The target is a PqqD family protein from *Hoeflea*, a small protein whose family is best known for its part in making the cofactor pyrroloquinoline quinone. The sequence may be one domain of a longer chain.

Target sequence: MTLDPQSRFKLSDKATFRSVGDNGVILNTATGQIYSCNSTAEAFLRHMDGHRDLGETADAVCGEFDIEREVLLSDLEELLTYLQSEGVLDHIDAEH

The site combines helices, strands and loops. Acidic Asp75, Glu78 and Glu86 lie near apolar or aromatic Leu79, Tyr82 and Leu83, while Asn38, Ser39 and Thr40 offer polar groups.

The binder is an antibody Fv, numbered sequentially along each chain.

Starting VH and VL: VH: EVKLEESGGGLVQPGGSMKLSCATSGFTFSDRAMDWVRQSPEKGLEWVAEIEDKDNNYATYYAESVKGRFTISRDDSKRRVYLQMNTLRAEDTGIYYCTGHMLIGPILAYWGQGTLVTVSA VL: DVVMTQTPLSLPVSLGNQASISCRSSQSLQDDYGSNYLHWYLQKPGQSPKLLIYKASNRASGVPDRFSGSGSGTDFTLKISRVEAEDLGVYFCSQSLQYPYTFGSGTKLEIK

At the start, VH Arg32 formed salt bridges with target Asp75 and Glu78, and VL reached Tyr82, Ser85 and Glu86. Structures and binding outcomes alike are computed estimates of interface quality; no experiment stands behind them. Each mutant was compared with the template, the best design so far.

## Mutant 1: VH 28, 31 and 110

The replacements were VH Thr28→Ser, Asp31→Glu and Tyr110→Trp. Thr28 packed on target Ile67 and Asp75 and hydrogen-bonded to Asp75; Asp31 hydrogen-bonded to Thr40, and Tyr110 to Glu78. Predicted binding was essentially unchanged, and the template stayed. Ser28 kept only its hydrogen bond, Glu31 bonded to Asn38 but sat near like-charged Asp75, and Trp110 packed on Glu78. Small gains and losses may have cancelled.

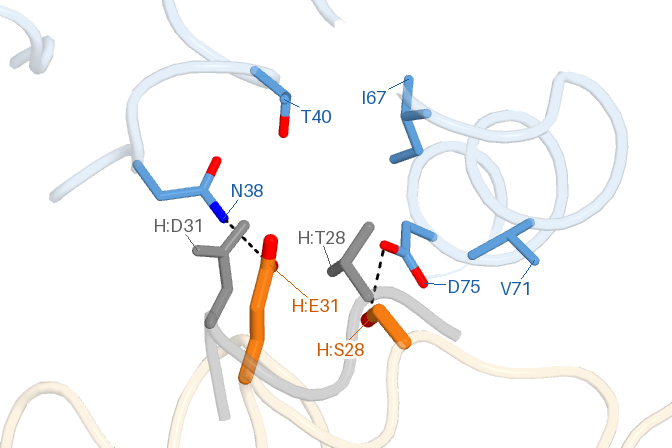
VH Thr28→Ser and Asp31→Glu near target Asn38, Thr40, Ile67, Val71 and Asp75; old side chains gray, new ones orange, target residues blue. Throughout, dashed lines are the polar contacts of just the one model drawn; some don't hold up in repeat predictions, and the text doesn't count them.

## Mutant 2: VH 102 and 110, VL 33

Here VH Met102→His, VH Tyr110→Asn and VL Tyr33→Asn were combined. Met102 had packed on Glu78, Tyr110 had hydrogen-bonded to it, and VL Tyr33 had packed on Ile34. Predicted affinity fell sharply, so the template was kept. The model gave no reliable placement, leaving no new contacts to read. Losing Tyr33's aromatic surface beside Ile34 may have contributed, but the replacements cannot be separated.

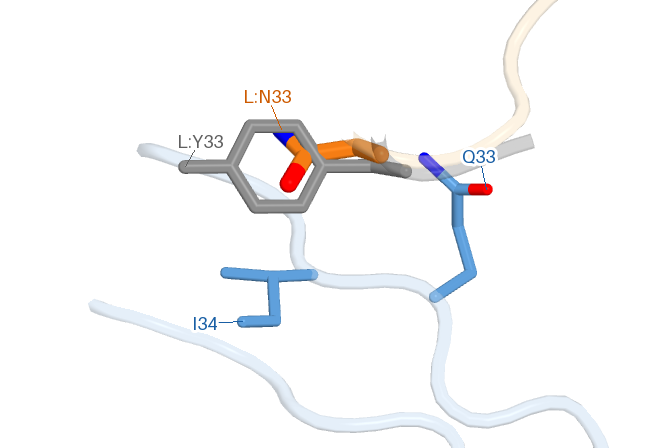
VL Tyr33→Asn near target Gln33 and Ile34.

## Mutant 3: VH 26 and 103, VL 35 and 54

Four replacements came together: VH Gly26→Val, VH Leu103→Asp, VL Ser35→Arg and VL Tyr54→Arg. Gly26 made a backbone hydrogen bond to Ser74. Leu103 packed on Asp75 and made a backbone hydrogen bond to Glu78. In VL, Ser35 hydrogen-bonded to Gln33 and Tyr54 packed on Tyr82. Computed binding went down steeply, and the template stood. Again the binder could not be placed with confidence. Asp103 would bring negative charge towards an acidic patch, one possible reason among four changes.

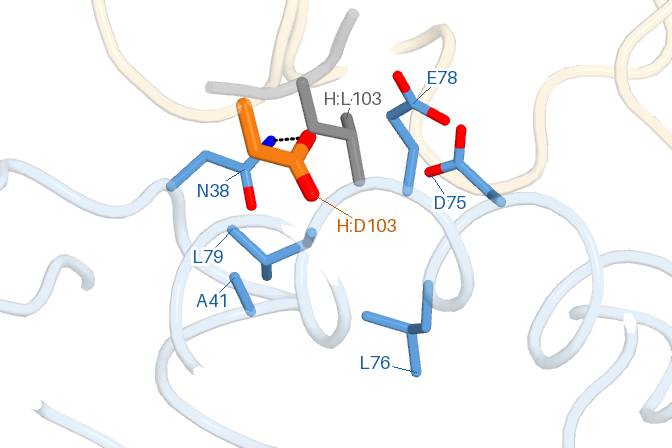
VH Leu103→Asp near target Asn38, Ala41, Asp75, Leu76, Glu78 and Leu79.

## Mutant 4: VH 27 and 110, VL 35

This mutant carried VH Phe27→Gly, VH Tyr110→Leu and VL Ser35→Pro. Phe27 only brushed Val71 and Asp75, whereas Tyr110 and VL Ser35 hydrogen-bonded to Glu78 and Gln33. It was predicted to bind far more weakly, and the template remained. No dependable pose emerged. Neither Leu nor Pro has a side chain that can hydrogen-bond, which may have mattered; the share of each replacement is unknown.

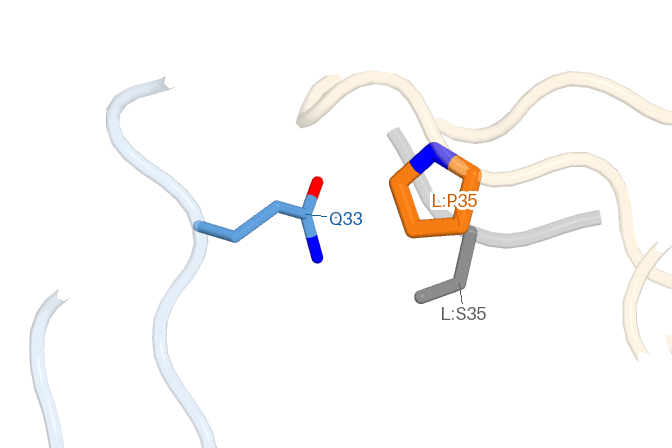
VL Ser35→Pro near target Gln33.

## Mutant 5: VH 101

A single replacement, VH His101→Gln, was made at a position without a lasting target contact. Predicted binding was much the same, and the template was retained. Gln101 made no steady contact either. Elsewhere, Thr28 gained a backbone hydrogen bond to Asp75 while VL Asn58 lost its bond to Glu86. With no direct contact at stake, little change is unsurprising.

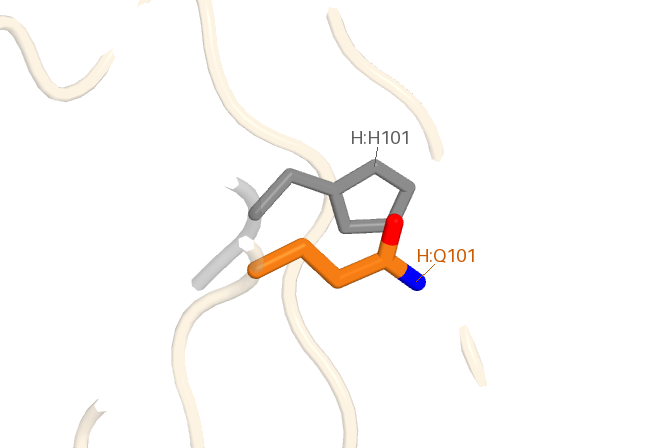
VH His101→Gln, with no target residue close enough to be drawn.

## Mutant 6: VH 26 and 102, VL 35 and 58

The replacements were VH Gly26→Ala, VH Met102→Phe, VL Ser35→Pro and VL Asn58→Arg. Gly26 had its backbone bond to Ser74, Met102 its packing on Glu78, and VL Ser35 its bond to Gln33. VL Asn58 packed on Tyr82 and hydrogen-bonded to Ser85 and Glu86. Predicted affinity dropped by a large margin; the template did not change. Without a trustworthy pose, the contacts do not explain the result. Arg58's charge might even have suited Glu86.

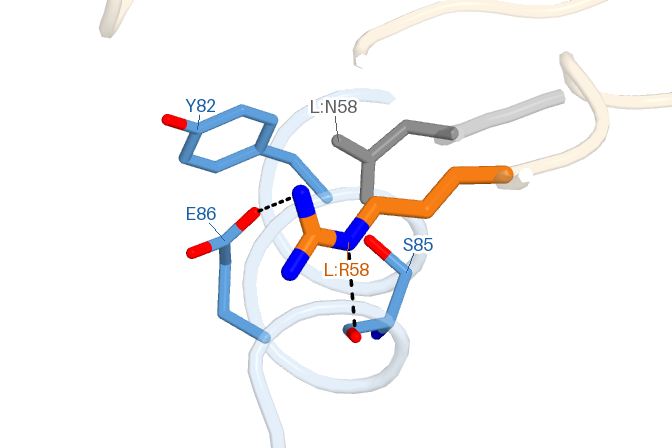
VL Asn58→Arg near target Tyr82, Ser85 and Glu86.

## Mutant 7: VH 102

VH Met102→Gln was tested alone, at the residue packing on Glu78. Predicted binding was improved, and this mutant became the template. Gln102 still packed on Glu78, but the pose shifted. Thr28 and Asp31 gained backbone hydrogen bonds to Asp75 and Asn38, and Asp31 packed on Asn38; VL Asn58 lost its contacts with Tyr82, Ser85 and Glu86. A polar side chain probably suits charged Glu78 better than Met does.

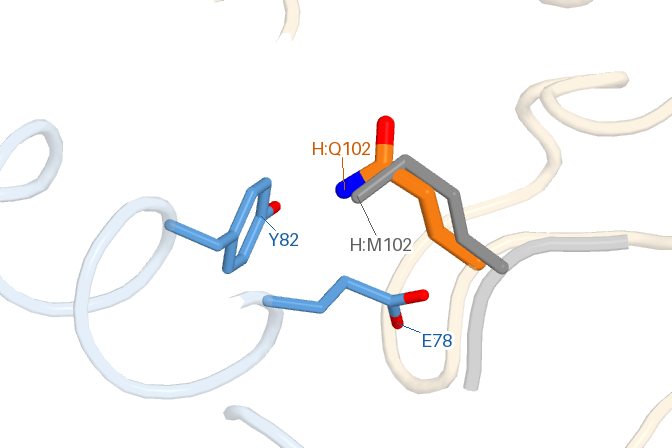
VH Met102→Gln near target Glu78 and Tyr82.

## Mutant 8: VH 55 and 110, VL 61

Next came VH Asp55→Tyr, VH Tyr110→Arg and VL Ser61→Ile. Asp55 hydrogen-bonded to Asn23, Tyr110 bonded to and packed on Glu78, and VL Ser61 lay only near Met1. Computed binding went down greatly, so the template held. In a shifted pose, Tyr55 packed on Asp22, Ser39 and Phe65, Arg110 formed a salt bridge with Asp75, and Ile61 packed on Glu77 and Glu78. Yet Arg32 lost its salt bridge with Glu78, and Gln102 its packing there. The new contacts may not have repaid those losses.

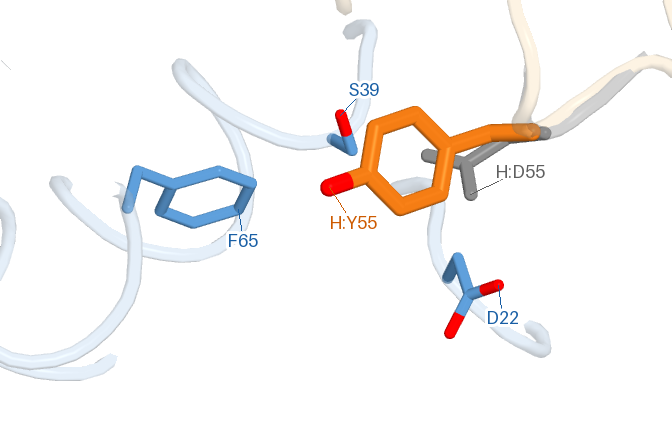
VH Asp55→Tyr near target Asp22, Ser39 and Phe65, with the old binder laid onto the new pose.

## Mutant 9: VH 55

VH Asp55→Met replaced the residue hydrogen-bonded to Asn23. The mutant was predicted to bind more tightly and became the template. Met55 packed on Asn23, Ser36, Cys37 and Asn38. Its longer, uncharged side chain likely covers more of this surface than Asp could.

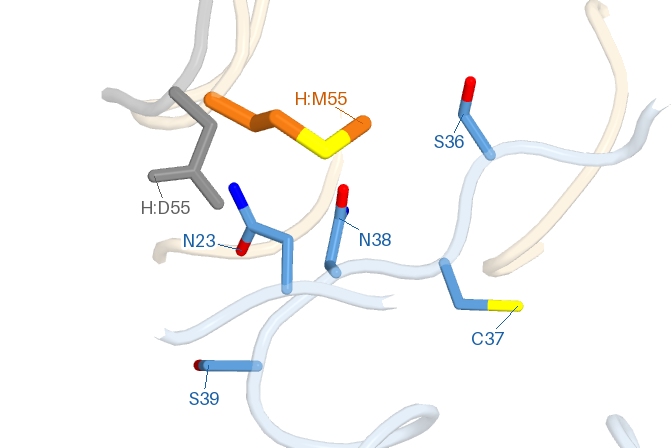
VH Asp55→Met near target Asn23, Ser36, Cys37, Asn38 and Ser39.

## Mutant 10: VH 28, 103, 104 and 105

VH Thr28→Phe, Leu103→Gln, Ile104→Leu and Gly105→Ile were introduced together. Thr28 contacted Ile67 and Asp75; Leu103 packed on Asp75, with a backbone bond to Glu78. Ile104 packed on Leu79, Tyr82 and Leu83, and Gly105 grazed Tyr82. Predicted affinity rose, giving a new template. Phe28 packed on Thr40, Phe65 and Ile67. Gln103 kept the backbone bond, added side-chain bonds to Asn38 and the backbone of Asp75, and packed on Glu78 and Leu79. Leu104 packed on Asn38, Leu79 and Tyr82, and Ile105 on Tyr82. VL Tyr54 and Lys55 lost their Tyr82 contacts. Greater apolar coverage by VH may have outweighed that, though no single replacement earns the credit here.

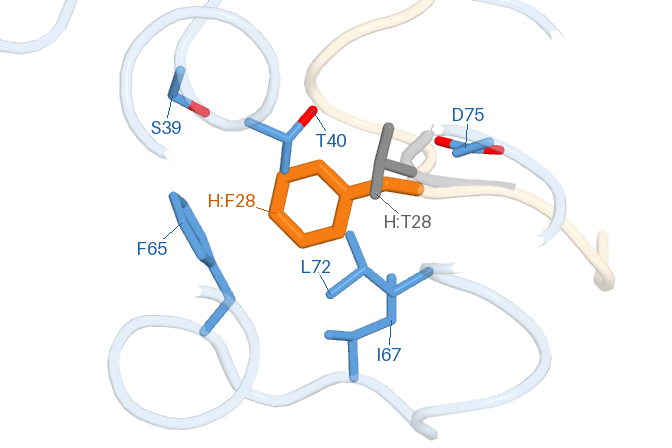
VH Thr28→Phe near target Ser39, Thr40, Phe65, Ile67, Leu72 and Asp75.

## Mutant 11: VH 30

VH Ser30→Glu changed a residue with no steady target contact. Predicted binding did not move appreciably, and the template stayed. Glu30 found no steady contact either, so its added charge probably had little to act on.

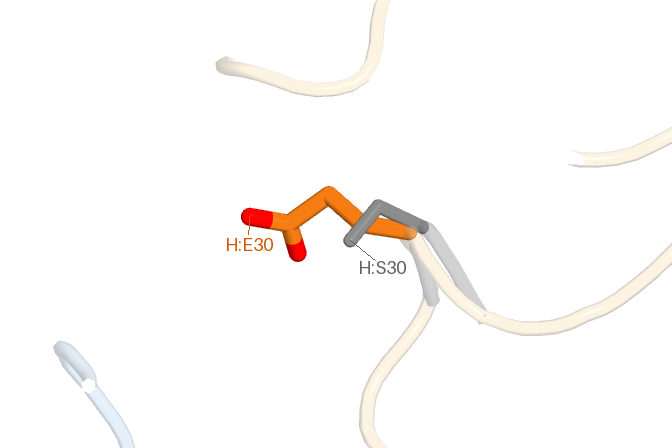
VH Ser30→Glu, with no target residue close enough to be drawn.

## Mutant 12: VH 28

VH Phe28→Thr restored the original residue in place of the Phe packed on Thr40, Phe65 and Ile67. Predicted binding was reduced, and the template was unchanged. Thr28 kept the backbone bond to Asp75 and added a side-chain one, but the packing vanished. Asp31 also lost bonds to Ser39 and the backbone of Thr40. Thr is probably too small to replace the aromatic surface.

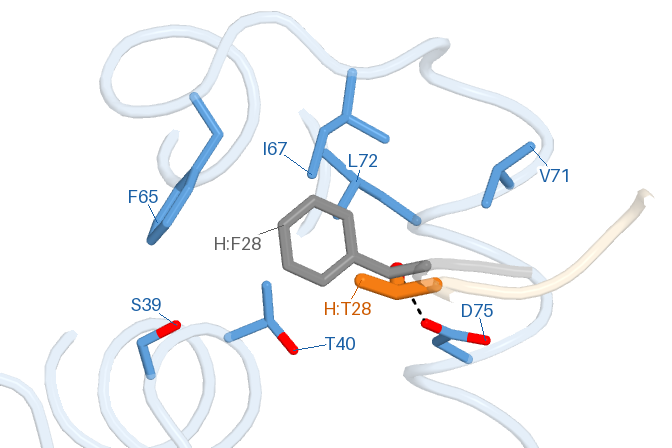
VH Phe28→Thr near target Ser39, Thr40, Phe65, Ile67, Val71, Leu72 and Asp75.

## Mutant 13: VH 27

VH Phe27→Leu altered a residue only skimming Val71 and Asp75. Predicted affinity fell, leaving the template in place. Leu27 touched the same residues just as lightly, but Gln103 lost its bond to the backbone of Asp75 and Leu104 its packing on Asn38. Phe27 may act indirectly, its bulk supporting neighboring loops.

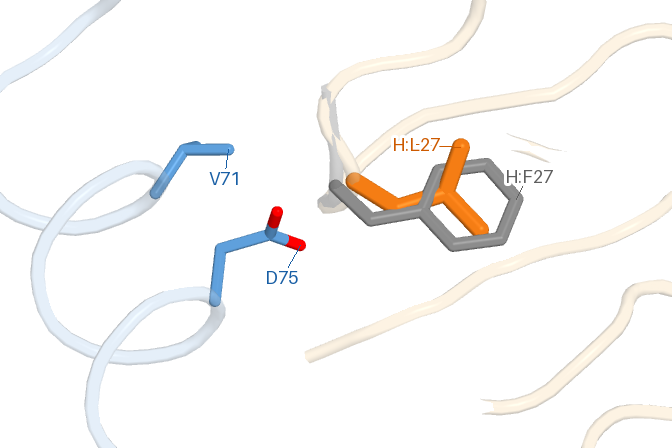
VH Phe27→Leu near target Val71 and Asp75.

## Mutant 14: VH 104

VH Leu104→Ser replaced the side chain packed on Asn38, Leu79 and Tyr82. The mutant was predicted to bind much more weakly, and the template was kept. Ser104 packed on Tyr82 alone, and Gln103 lost its bond to the backbone of Asp75. A small polar side chain probably cannot fill this apolar spot.

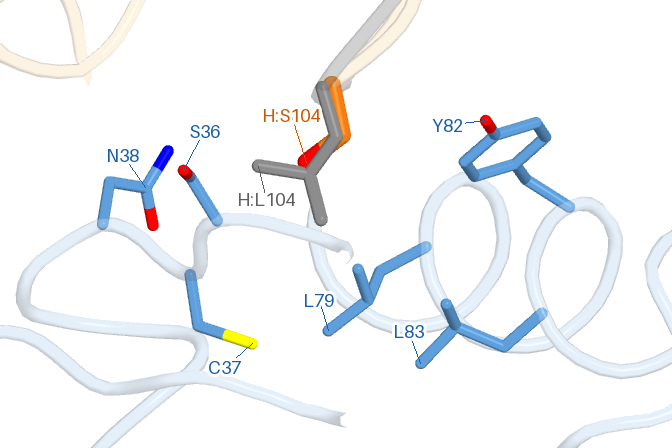
VH Leu104→Ser near target Ser36, Cys37, Asn38, Leu79, Tyr82 and Leu83.

## Mutant 15: VH 28, 31 and 110, VL 54

This mutant joined VH Phe28→Ile, Asp31→Phe and Tyr110→Gly with VL Tyr54→Ser. Phe28 packed on Thr40, Phe65 and Ile67; Asp31 bonded to Asn38, Ser39 and Thr40; Tyr110 bonded to and packed on Glu78. VL Tyr54 had only slight contact with Thr81 and Ser85. Computed binding went down severely, and the template remained. No convincing pose was found. Phe31 cannot supply Asp31's side-chain hydrogen bonds, a plausible but unisolated cause.

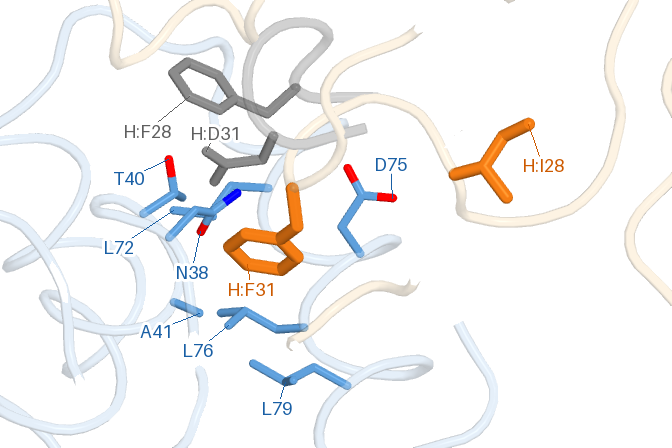
VH Phe28→Ile and Asp31→Phe near target Asn38, Thr40, Ala41, Leu72, Asp75, Leu76 and Leu79.

## Mutant 16: VH 33, 53 and 101

VH Ala33→Asn, Asp53→Thr and His101→Gln were combined. Only His101 came near the target, lightly at Glu78. Predicted binding was improved, and the mutant became the template. None of the new residues made steady contact. Asp31 and Met55 gained packing on Ser39, while Met55 lost Ser36 and Cys37, and Gln103 its packing on Glu78. These contacts do not clearly explain the gain, nor show which replacement mattered.

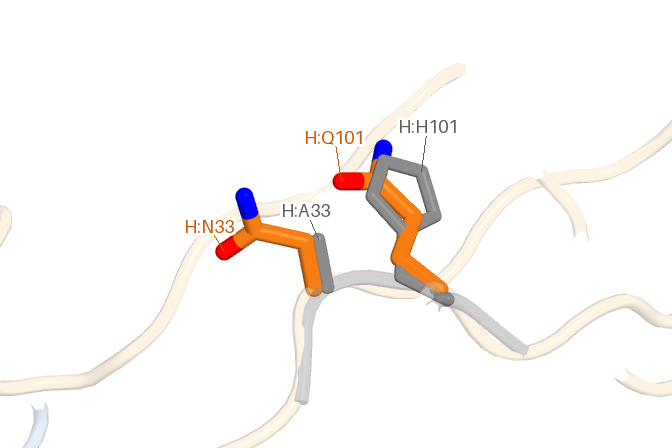
VH His101→Gln and Ala33→Asn, with no target residue close enough to be drawn.

## The final design

This last mutant was the best overall, with predicted binding far better than the start.

Final VH and VL: VH: EVKLEESGGGLVQPGGSMKLSCATSGFFFSDRNMDWVRQSPEKGLEWVAEIETKMNNYATYYAESVKGRFTISRDDSKRRVYLQMNTLRAEDTGIYYCTGQQQLIPILAYWGQGTLVTVSA VL: DVVMTQTPLSLPVSLGNQASISCRSSQSLQDDYGSNYLHWYLQKPGQSPKLLIYKASNRASGVPDRFSGSGSGTDFTLKISRVEAEDLGVYFCSQSLQYPYTFGSGTKLEIK

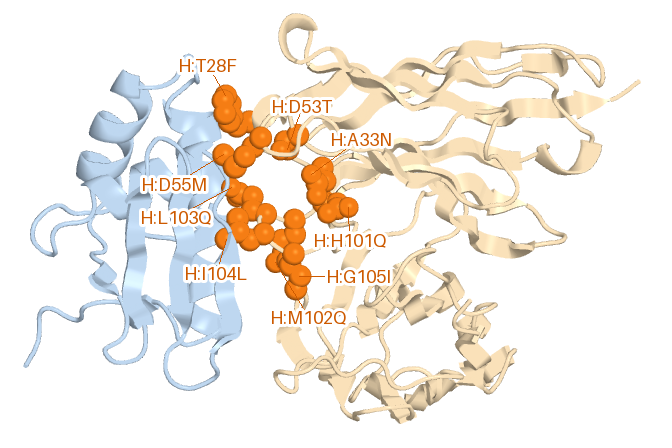
The whole final complex, target pale blue and binder pale orange, with side chains that differ from the start as orange spheres.

## What this target wants from a binder

The predictions favor a VH-led interface. Position 28 favors a large aromatic: Phe outperformed Thr when tested alone. Position 104 needs an apolar side chain against Leu79 and Tyr82, and Ser should be avoided. Met suits 55 better than Asp, and Gln suits 102 better than Met. Phe27 is worth keeping despite its light contact.

Other lessons are less certain. Gln103 and Ile105 arrived in a successful group, so their separate value is unknown. Asp31 supplies hydrogen bonds to Ser39 and Thr40; Glu was tolerated there in a group, while Phe appeared only in a failed one. Tyr110 serves Glu78, and Trp was tolerated in a group, but Asn, Leu, Arg and Gly all appeared in failures. Arg32, never varied, pairs its positive charge with Asp75 and Glu78, as VL Lys55 does with Glu86. Adding negative charge near this acidic patch looks unwise, though Asp103 was never tested alone.